A binder for this site on the damage-inducible protein DinB, from the Terrabacteria group, faced a problem of mixed chemistry. Acidic and basic side chains lay among histidines, aromatic rings and exposed loop backbone, and any polar group stripped of water would need a new partner. All structures here were models, and each gain, loss or tie in binding came from calculation, not experiment.

Target sequence: MTSEMAGFTPAYFYDYLVKSRAKLLDWVRPLTLDQYTKEFPFGRKSLRATLVEIPMSEWSYIRRMREEPTGLKSQEDHPFWQYYKTDFAPLEAAWRELAEDTRRTLRRISDWSKPVEYLPNPKVRVRTITGGIAGQLLFHEIHHRAQAMAMLRLLGVPAENLDYSILMVERIQLPV

Starting binder: MNFEDSEELTDEQQAAFDRLKEIFDAGDKYSSEDINEAAGALAGPNLDFDLVDEVFDYLERQRQ

This is the structural model for those sequences.
């Protein structure tokens, strides 16, 4: 925190996201490959697919905030596509690097109300603002994190509450 | 949104949706690789992952 009160900003909220993500990934790291790839009848069906999809989307959101094209010929050219077929460790390492790019992107932006348009396909125009894309990045990860935590619980891992109200606030015990 | 006849989907996205519906209907007949490939085709080169999430949610609700 700087000496200046910055208020609630996308960069500040992303720091919470990274902190909570680190705890989630600590629970995933000791899993066997069989657990990491086990299929469940909801969401993206496995921890691997769920955890790969989050940074794949993060990668696209930061480009939309920067108003840059993806530069991809197909989705299979996405830098994270390969992690659908690996163990967890390479994904975690690549996501750590992506998080630095996300932080740089969020620190560069000063006008969160700037209008942004893009075409997700030739038949659809999306109109939003830069701050809305940042919000979607944050809520998208929290949404899929909840699915990943449900999968962890079904695997017998006692995943703990990652809410902002638990991790980012000071809870002071009063005298008995 | 009704994806069966959506005017918002390209022909390629409609084919990807139909493939995902087949996978959801067939259960364990298909691999995770089939799912990831169909979801990727739905997202396309512009990476419309928000659409992918909506389609997965839609198909899950249809199985209720």
């Amino acid at each position: 925190m700087t000496s200046e009160m910055a208020g609630f900003t996308p960069a500040y909220f992303y720091d919470y996201l990274v902190k909570s993500r680190a705890k989630l990934l600590d629970w995933v790291r000791p899993l066997t490959l069989d657990q990491y790839t086990k299929e469940f009848p909801f969401g993206r069906k496995s921890l691997r697919a769920t955890l790969v999809e989050i940074p794949m989307s993060e990668w696209s959101y930061i480009r939309r905030m920067r108003e840059e094209p993806t530069g991809l010929k197909s989705q299979e050219d996405h830098p994270f596509w390969q992690y659908y077929k690996t163990d967890f460790a390479p994904l975690e390492a690549a996501w750590r690097e992506l998080a630095e790019d996300t932080r740089r992107t969020l620190r560069r932006i000063s006008d969160w109300s700037k209008p942004v348009e893009y075409l997700p396909n030739p038949k659809v125009r999306v109109r939003t603002i830069t701050g809305g894309i940042a919000g979607q990045l944050l809520f998208h990860e929290i949404h899929h994190r909840a699915q990943a935590m449900a999968m962890l619980r079904l695997l017998g891992v006692p995943a703990e509450n990652l809410d902002y109200s638990i991790l980012m606030v000071e809870r002071i015990q009063l005298p008995v | 949104m009704n994806f069966e006849d959506s005017e918002e989907l390209t022909d390629e996205q409609q084919a990807a949706f139909d493939r995902l519906k087949e996978i959801f209907d067939a259960g364990d007949k298909y691999s995770s690789e089939d799912i990831n490939e169909a979801a990727g085709a739905l997202a396309g080169p512009n990476l419309d992952f928000d659409l992918v999430d909506e389609v997965f949610d839609y198909l899950e609700r249809q199985r209720q």

The starting design, a 64-residue minibinder with three helices, served as the first template, the best design so far against which a variant was compared. All edited residues belonged to the binder.

## Variant 1: position 32

Ser32 to Glu was predicted to weaken binding sharply. The serine, in helix 2, had hydrogen-bonded to target Glu39. An acid beside that carboxylate may have been unwelcome in this setting, but no reliable pose emerged to show it.

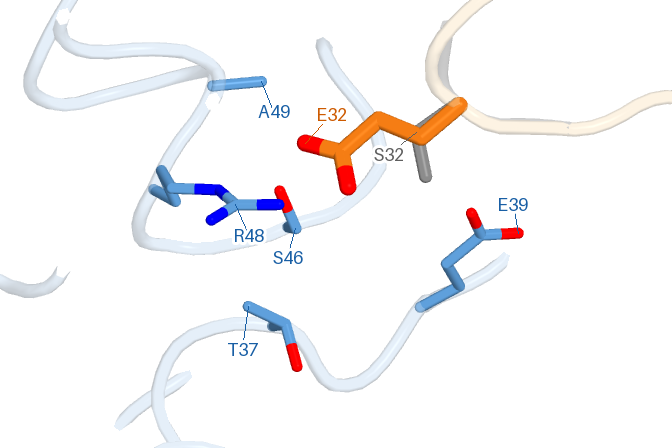
Ser32 to Glu overlaid on the template's pose near target Glu39, Ser46 and Arg48, with the old side chain gray, the new one orange and target residues blue. Dashes in these pictures mark polar contacts in a single prediction; the text goes by what most predictions agree on, which may be fewer bonds.

## Variant 2: positions 36, 45 and 46

Asn36 to Asp, Pro45 to Val and Asn46 to Met together ranked far lower. Asn36 had rested against target Tyr84, while the backbones of loop residues 45 and 46 had bonded to target Thr70 and Arg64. Replacing the rigid proline might have loosened that loop, though the uncertain pose left the cause open.

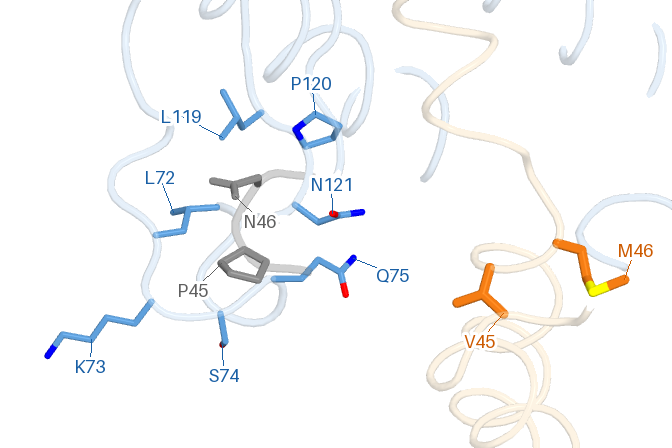
Pro45 to Val and Asn46 to Met overlaid on the template's pose near target Lys73 and Pro120.

## Variant 3: position 46

Asn46 to Asp alone was predicted to diminish binding greatly. Aspartate kept both the backbone hydrogen bond to target Arg64 and the packing against target Pro120, so the contacts did not explain the loss.

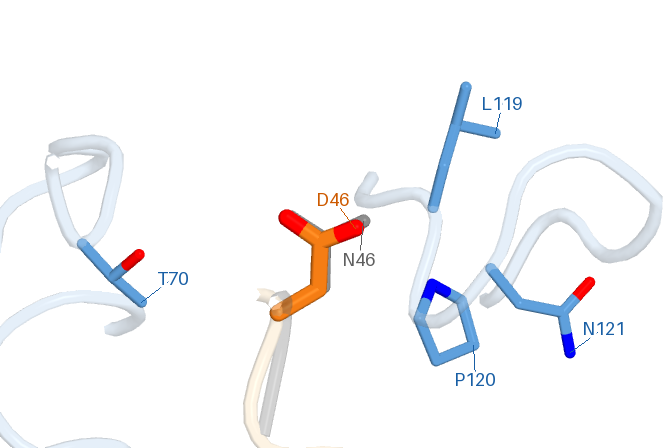
Asn46 to Asp near target Leu119 and Pro120.

## Variant 4: positions 7, 8 and 32

Glu7 to Asp, Glu8 to Trp and Ser32 to Glu were predicted to strengthen binding, and this variant became the template. In the N-terminal loop, Asp7 gained a backbone bond to target Lys123, while Trp8 stayed against target Val124 but lost the backbone bond to Asn121. Glu32 exchanged target Glu39 for a hydrogen bond to Ser46 and a salt bridge with Arg48. That pairing suited a carboxylate, but since the same edit had fared badly alone, its value apparently depended on its companions.

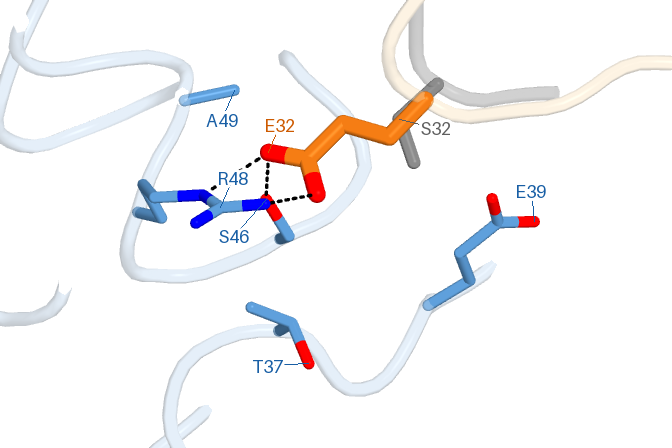
Ser32 to Glu among target Glu39, Ser46 and Arg48.

## Variant 5: positions 9, 49 and 56

Leu9 to Val, Phe49 to Tyr and Phe56 to Leu were expected to hurt considerably. Val9 kept its backbone bond to target Lys123, and Leu56 still met target Arg44. Tyr49, in helix 3, remained against target Met56 and Ser57, trading contact with Glu53 for a hydrogen bond to Gln75. Binder Glu32 now lay near the like charge of target Glu39. Subtly poorer packing was plausible, but no edit could be singled out.

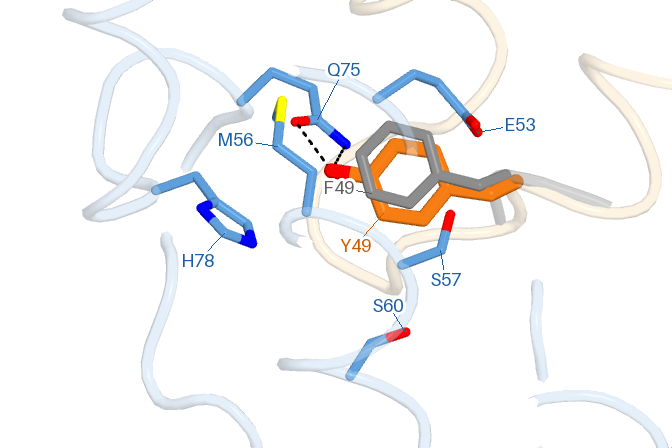
Phe49 to Tyr near target Met56, Ser57 and Gln75.

## Variant 6: position 47

Leu47 to Gly was predicted to boost binding and was carried forward. The leucine, in the loop before helix 3, had packed against target Trp59, Ser60, Thr70, Leu72, Gln75 and His78. Glycine gave all this up and retained the backbone bond to target Arg64. Elsewhere, binder Trp8 and Asn36 gained hydrogen bonds to target Asn121 and Arg44. Perhaps the leucine had been crowded, or glycine allowed the loop an easier turn.

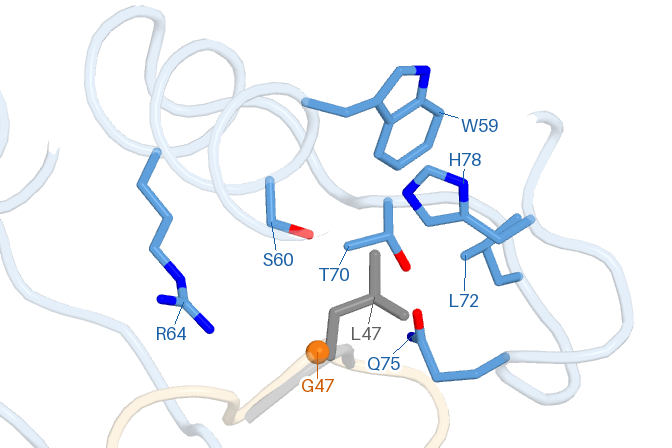
Leu47 to Gly near target Trp59, Arg64 and Leu72.

## Variant 7: positions 39, 43 and 60

Ala39 to Leu, Ala43 to Val and Glu60 to Asp were predicted to destabilize the complex severely. The helix 2 alanines had only grazed target Arg44 and Gln75, and Glu60 had lain against target Phe42. The bulkier side chains may have lacked room, although the variant could not be placed with confidence.

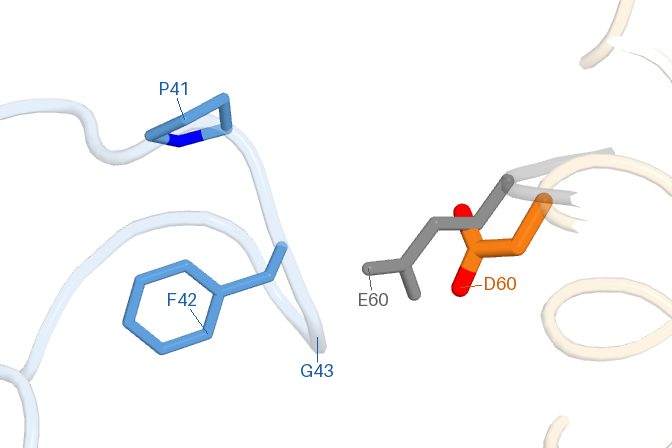
Glu60 to Asp overlaid on the template's pose near target Phe42 and Gly43.

## Variant 8: positions 32, 45 and 48

A much lower ranking followed Glu32 to Arg, Pro45 to Tyr and Asp48 to Leu. Arginine put a positive charge where glutamate had paired with target Arg48, suggesting repulsion. The loop edits also replaced side chains that had touched target Lys73 and Pro120. Without a dependable pose, these effects could not be separated.

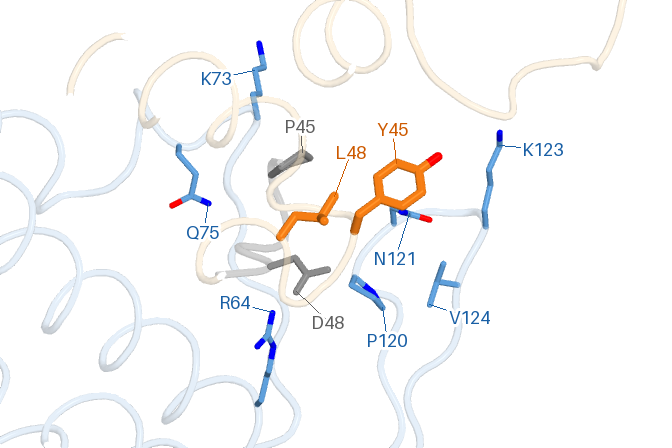
Pro45 to Tyr and Asp48 to Leu overlaid on the template's pose near target Lys73 and Pro120.

## Variant 9: position 60

Glu60 to Asp alone left predicted binding about the same, and the template stood. The shorter acid, late in helix 3, exchanged packing on target Phe42 for a salt bridge with Lys45. This tolerance pointed to one or both alanine edits as the likely trouble in variant 7.

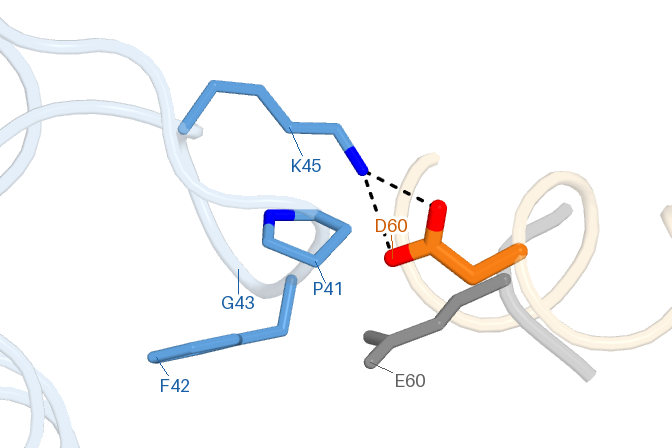
Glu60 to Asp near target Phe42 and Lys45.

## Variant 10: positions 34, 35 and 50

Asp34 to Glu, Ile35 to Ala and Asp50 to Glu ranked higher and gave the next template. Neither new helix 2 residue made lasting contact, though Ile35 had brushed target Lys45. Glu50 kept the hydrogen bond to target Tyr61, lost that to Gln136, and formed a salt bridge with Arg64. Its longer reach may have helped, but binder Tyr30 also settled against target Glu39 and Lys45, and binder Glu60 bonded to the backbone of target Gly43. The credit belonged to the set.

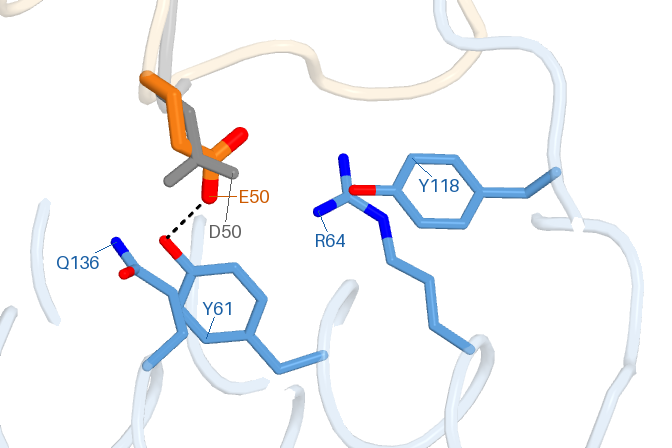
Asp50 to Glu near target Tyr61, Arg64 and Gln136.

## Variant 11: positions 37, 56 and 60

Glu37 to Gln, Phe56 to Val and Glu60 to Met were predicted to weaken binding markedly. Glutamine removed a like charge near target Glu76, but valine offered less surface than the ring that had covered target Arg44, and methionine was a poor substitute for the acid bonded to target Gly43. Those costs may have dominated; no trustworthy pose was found.

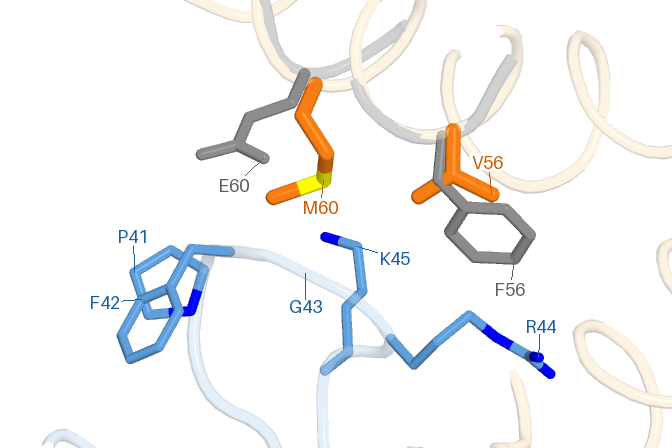
Phe56 to Val and Glu60 to Met overlaid on the template's pose near target Phe42, Gly43 and Arg44.

## Variant 12: positions 18, 46 and 55

Asp18 to Arg, Asn46 to Asp and Val55 to Ala were expected neither to help nor to hurt, and were not kept. Positions 18 and 55 had no steady partner on the target. Asp46 stayed against target Pro120, replacing a bond to the backbone of Leu119 with one from its own backbone to Arg64. The contrast with variant 3 suggested that this aspartate's cost depended on the surrounding sequence.

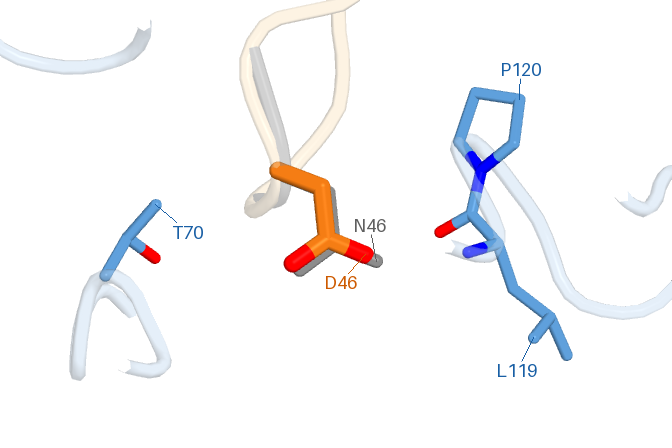
Asn46 to Asp near target Thr70, Leu119 and Pro120.

## Variant 13: position 25

Asp25 to Asn ranked about level with the template, which was retained. Neither side chain engaged the target from this spot in helix 1, so the charge probably mattered little.

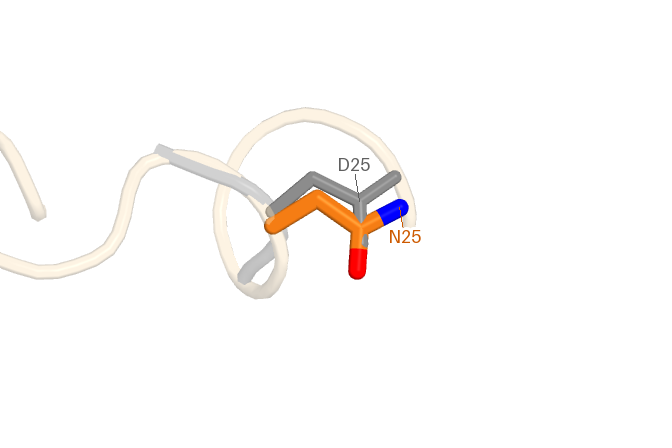
Asp25 to Asn, with no target residue close enough to be drawn.

## Variant 14: positions 7, 13 and 60

Asp7 to Trp, Gln13 to Glu and Glu60 to Arg were predicted to diminish binding steeply. Asp7 had scarcely reached target Lys123, but Gln13 had hydrogen-bonded to target Asn121, and glutamate lacked its amide donor. Arg60 reversed the charge beside the target loop bearing Arg44 and Lys45. Either change could have been costly, but the pose was too uncertain to tell.

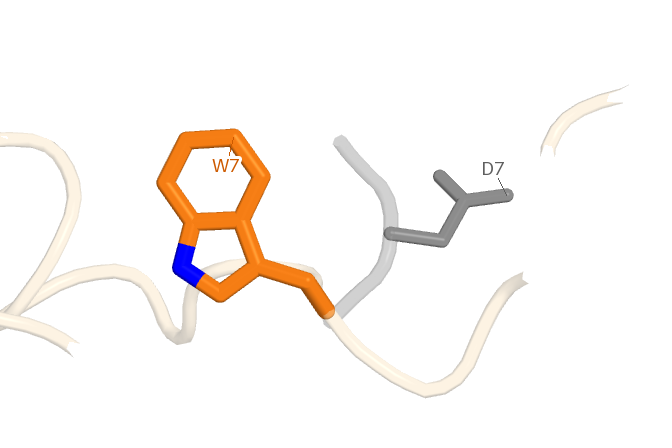
Asp7 to Trp overlaid on the template's pose, with no target residue close enough to be drawn.

## Variant 15: position 18

Asp18 to Arg alone made no appreciable difference to predicted binding and was not adopted. This helix 1 position stayed out of steady contact with the target, which probably explained why even a charge reversal was tolerated.

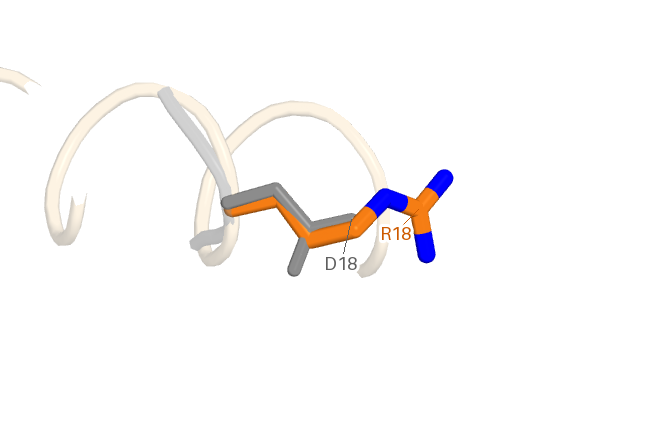
Asp18 to Arg, with no target residue near enough to be shown.

## Variant 16: positions 37, 40 and 60

Glu37 to Gln, Gly40 to Ala and Glu60 to Val ranked far below the template. The binder shifted, none of the new residues held a contact, and binder Trp8, Thr10 and Gln13 all left target Asn121. Valine could not supply the side-chain bond to target Gly43, and an added methyl may have crowded the spot where Gly40 had skimmed target Gln75 and Trp81.

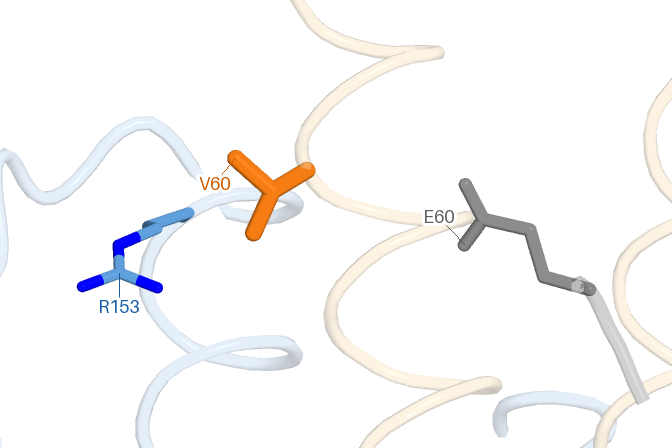
Glu60 to Val near target Arg153, with the old binder overlaid on the new pose.

## Variant 17: positions 30, 36 and 56

Tyr30 to Asp, Asn36 to Trp and Phe56 to Asn were expected to hurt badly, and yielded no convincing pose. Small polar groups replaced rings that had lain against target Glu39, Lys45 and Arg44, while a large ring replaced the amide that had bonded to target Arg44 and touched Tyr84. Both lost packing and crowding were possible.

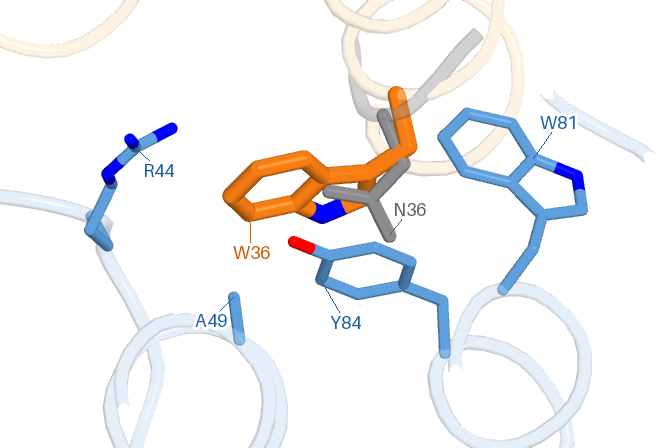
Asn36 to Trp overlaid on the template's pose near target Arg44, Trp81 and Tyr84.

## Variant 18: positions 32, 53 and 56

Glu32 to Ile, Asp53 to Gly and Phe56 to Trp were predicted to destabilize the complex greatly. Ile32 packed against target Glu39 and Lys45 but surrendered the bonds to Ser46 and Arg48. Gly53 escaped the like charge of target Glu53 but lost hydrogen bonds to target His140 and His144. Trp56 kept target Arg44, adding packing on Lys45 and a bond to the Gly43 backbone. These gains apparently could not offset the lost polar bonds, which included binder contacts with target Asn121.

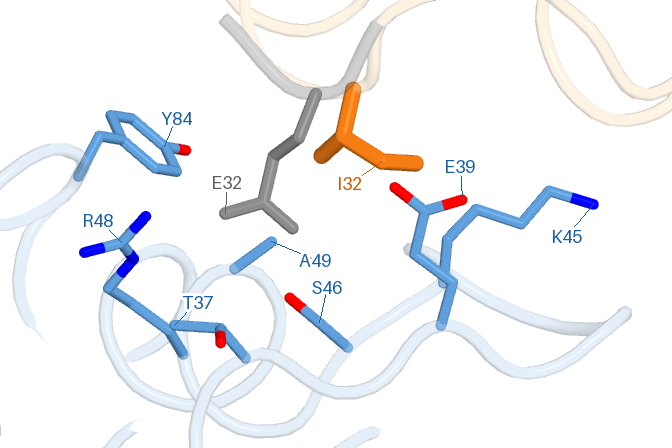
Glu32 to Ile near target Glu39, Lys45, Ser46 and Arg48.

## What the predictions favored

The best design was variant 10, which ranked far above the start and had a confidently modelled interface. It carried Asp7, Trp8, Glu32, Glu34, Ala35, Gly47 and Glu50.

Final binder: MNFEDSDWLTDEQQAAFDRLKEIFDAGDKYSEEEANEAAGALAGPNGDFELVDEVFDYLERQRQ

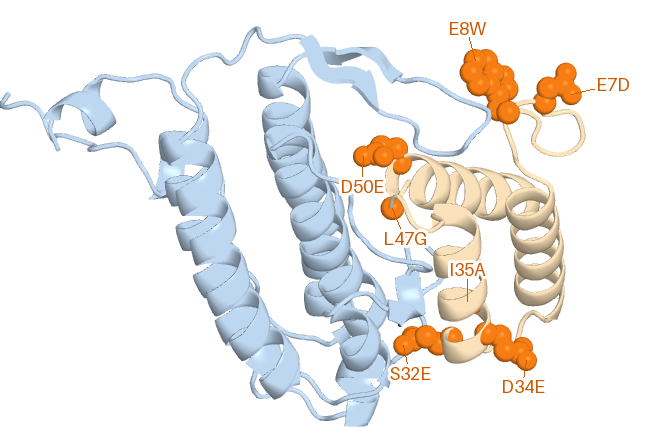
The final complex, with the target pale blue, the binder pale orange and side chains that differ from the start as orange spheres.

The predictions favored binder acids with defined partners: Glu32, alongside Asp7 and Trp8, facing target Ser46 and Arg48; Glu50 facing target Tyr61 and Arg64; Asp53 facing target His140 and His144; and either acid at position 60 beside the target's Phe42 to Lys45 loop. Binder rings at 24, 30, 49 and 56 supplied packing, with Phe49 on target Met56 and Phe56 on target Arg44. Binder amides at 13 and 36 bonded to target Asn121 and Arg44, and the binder's Pro45 to Gly47 loop bonded largely through its backbone. Glycine's advantage over leucine at 47 was the only gain isolated by a single edit.

Binder positions 18 and 25 tolerated changes of charge. The patterns to avoid, inferred from combined edits, were added bulk at binder positions 36, 39, 40 and 43, replacement of Pro45, smaller side chains at 56, and loss of the acids at 32, 53 and 60.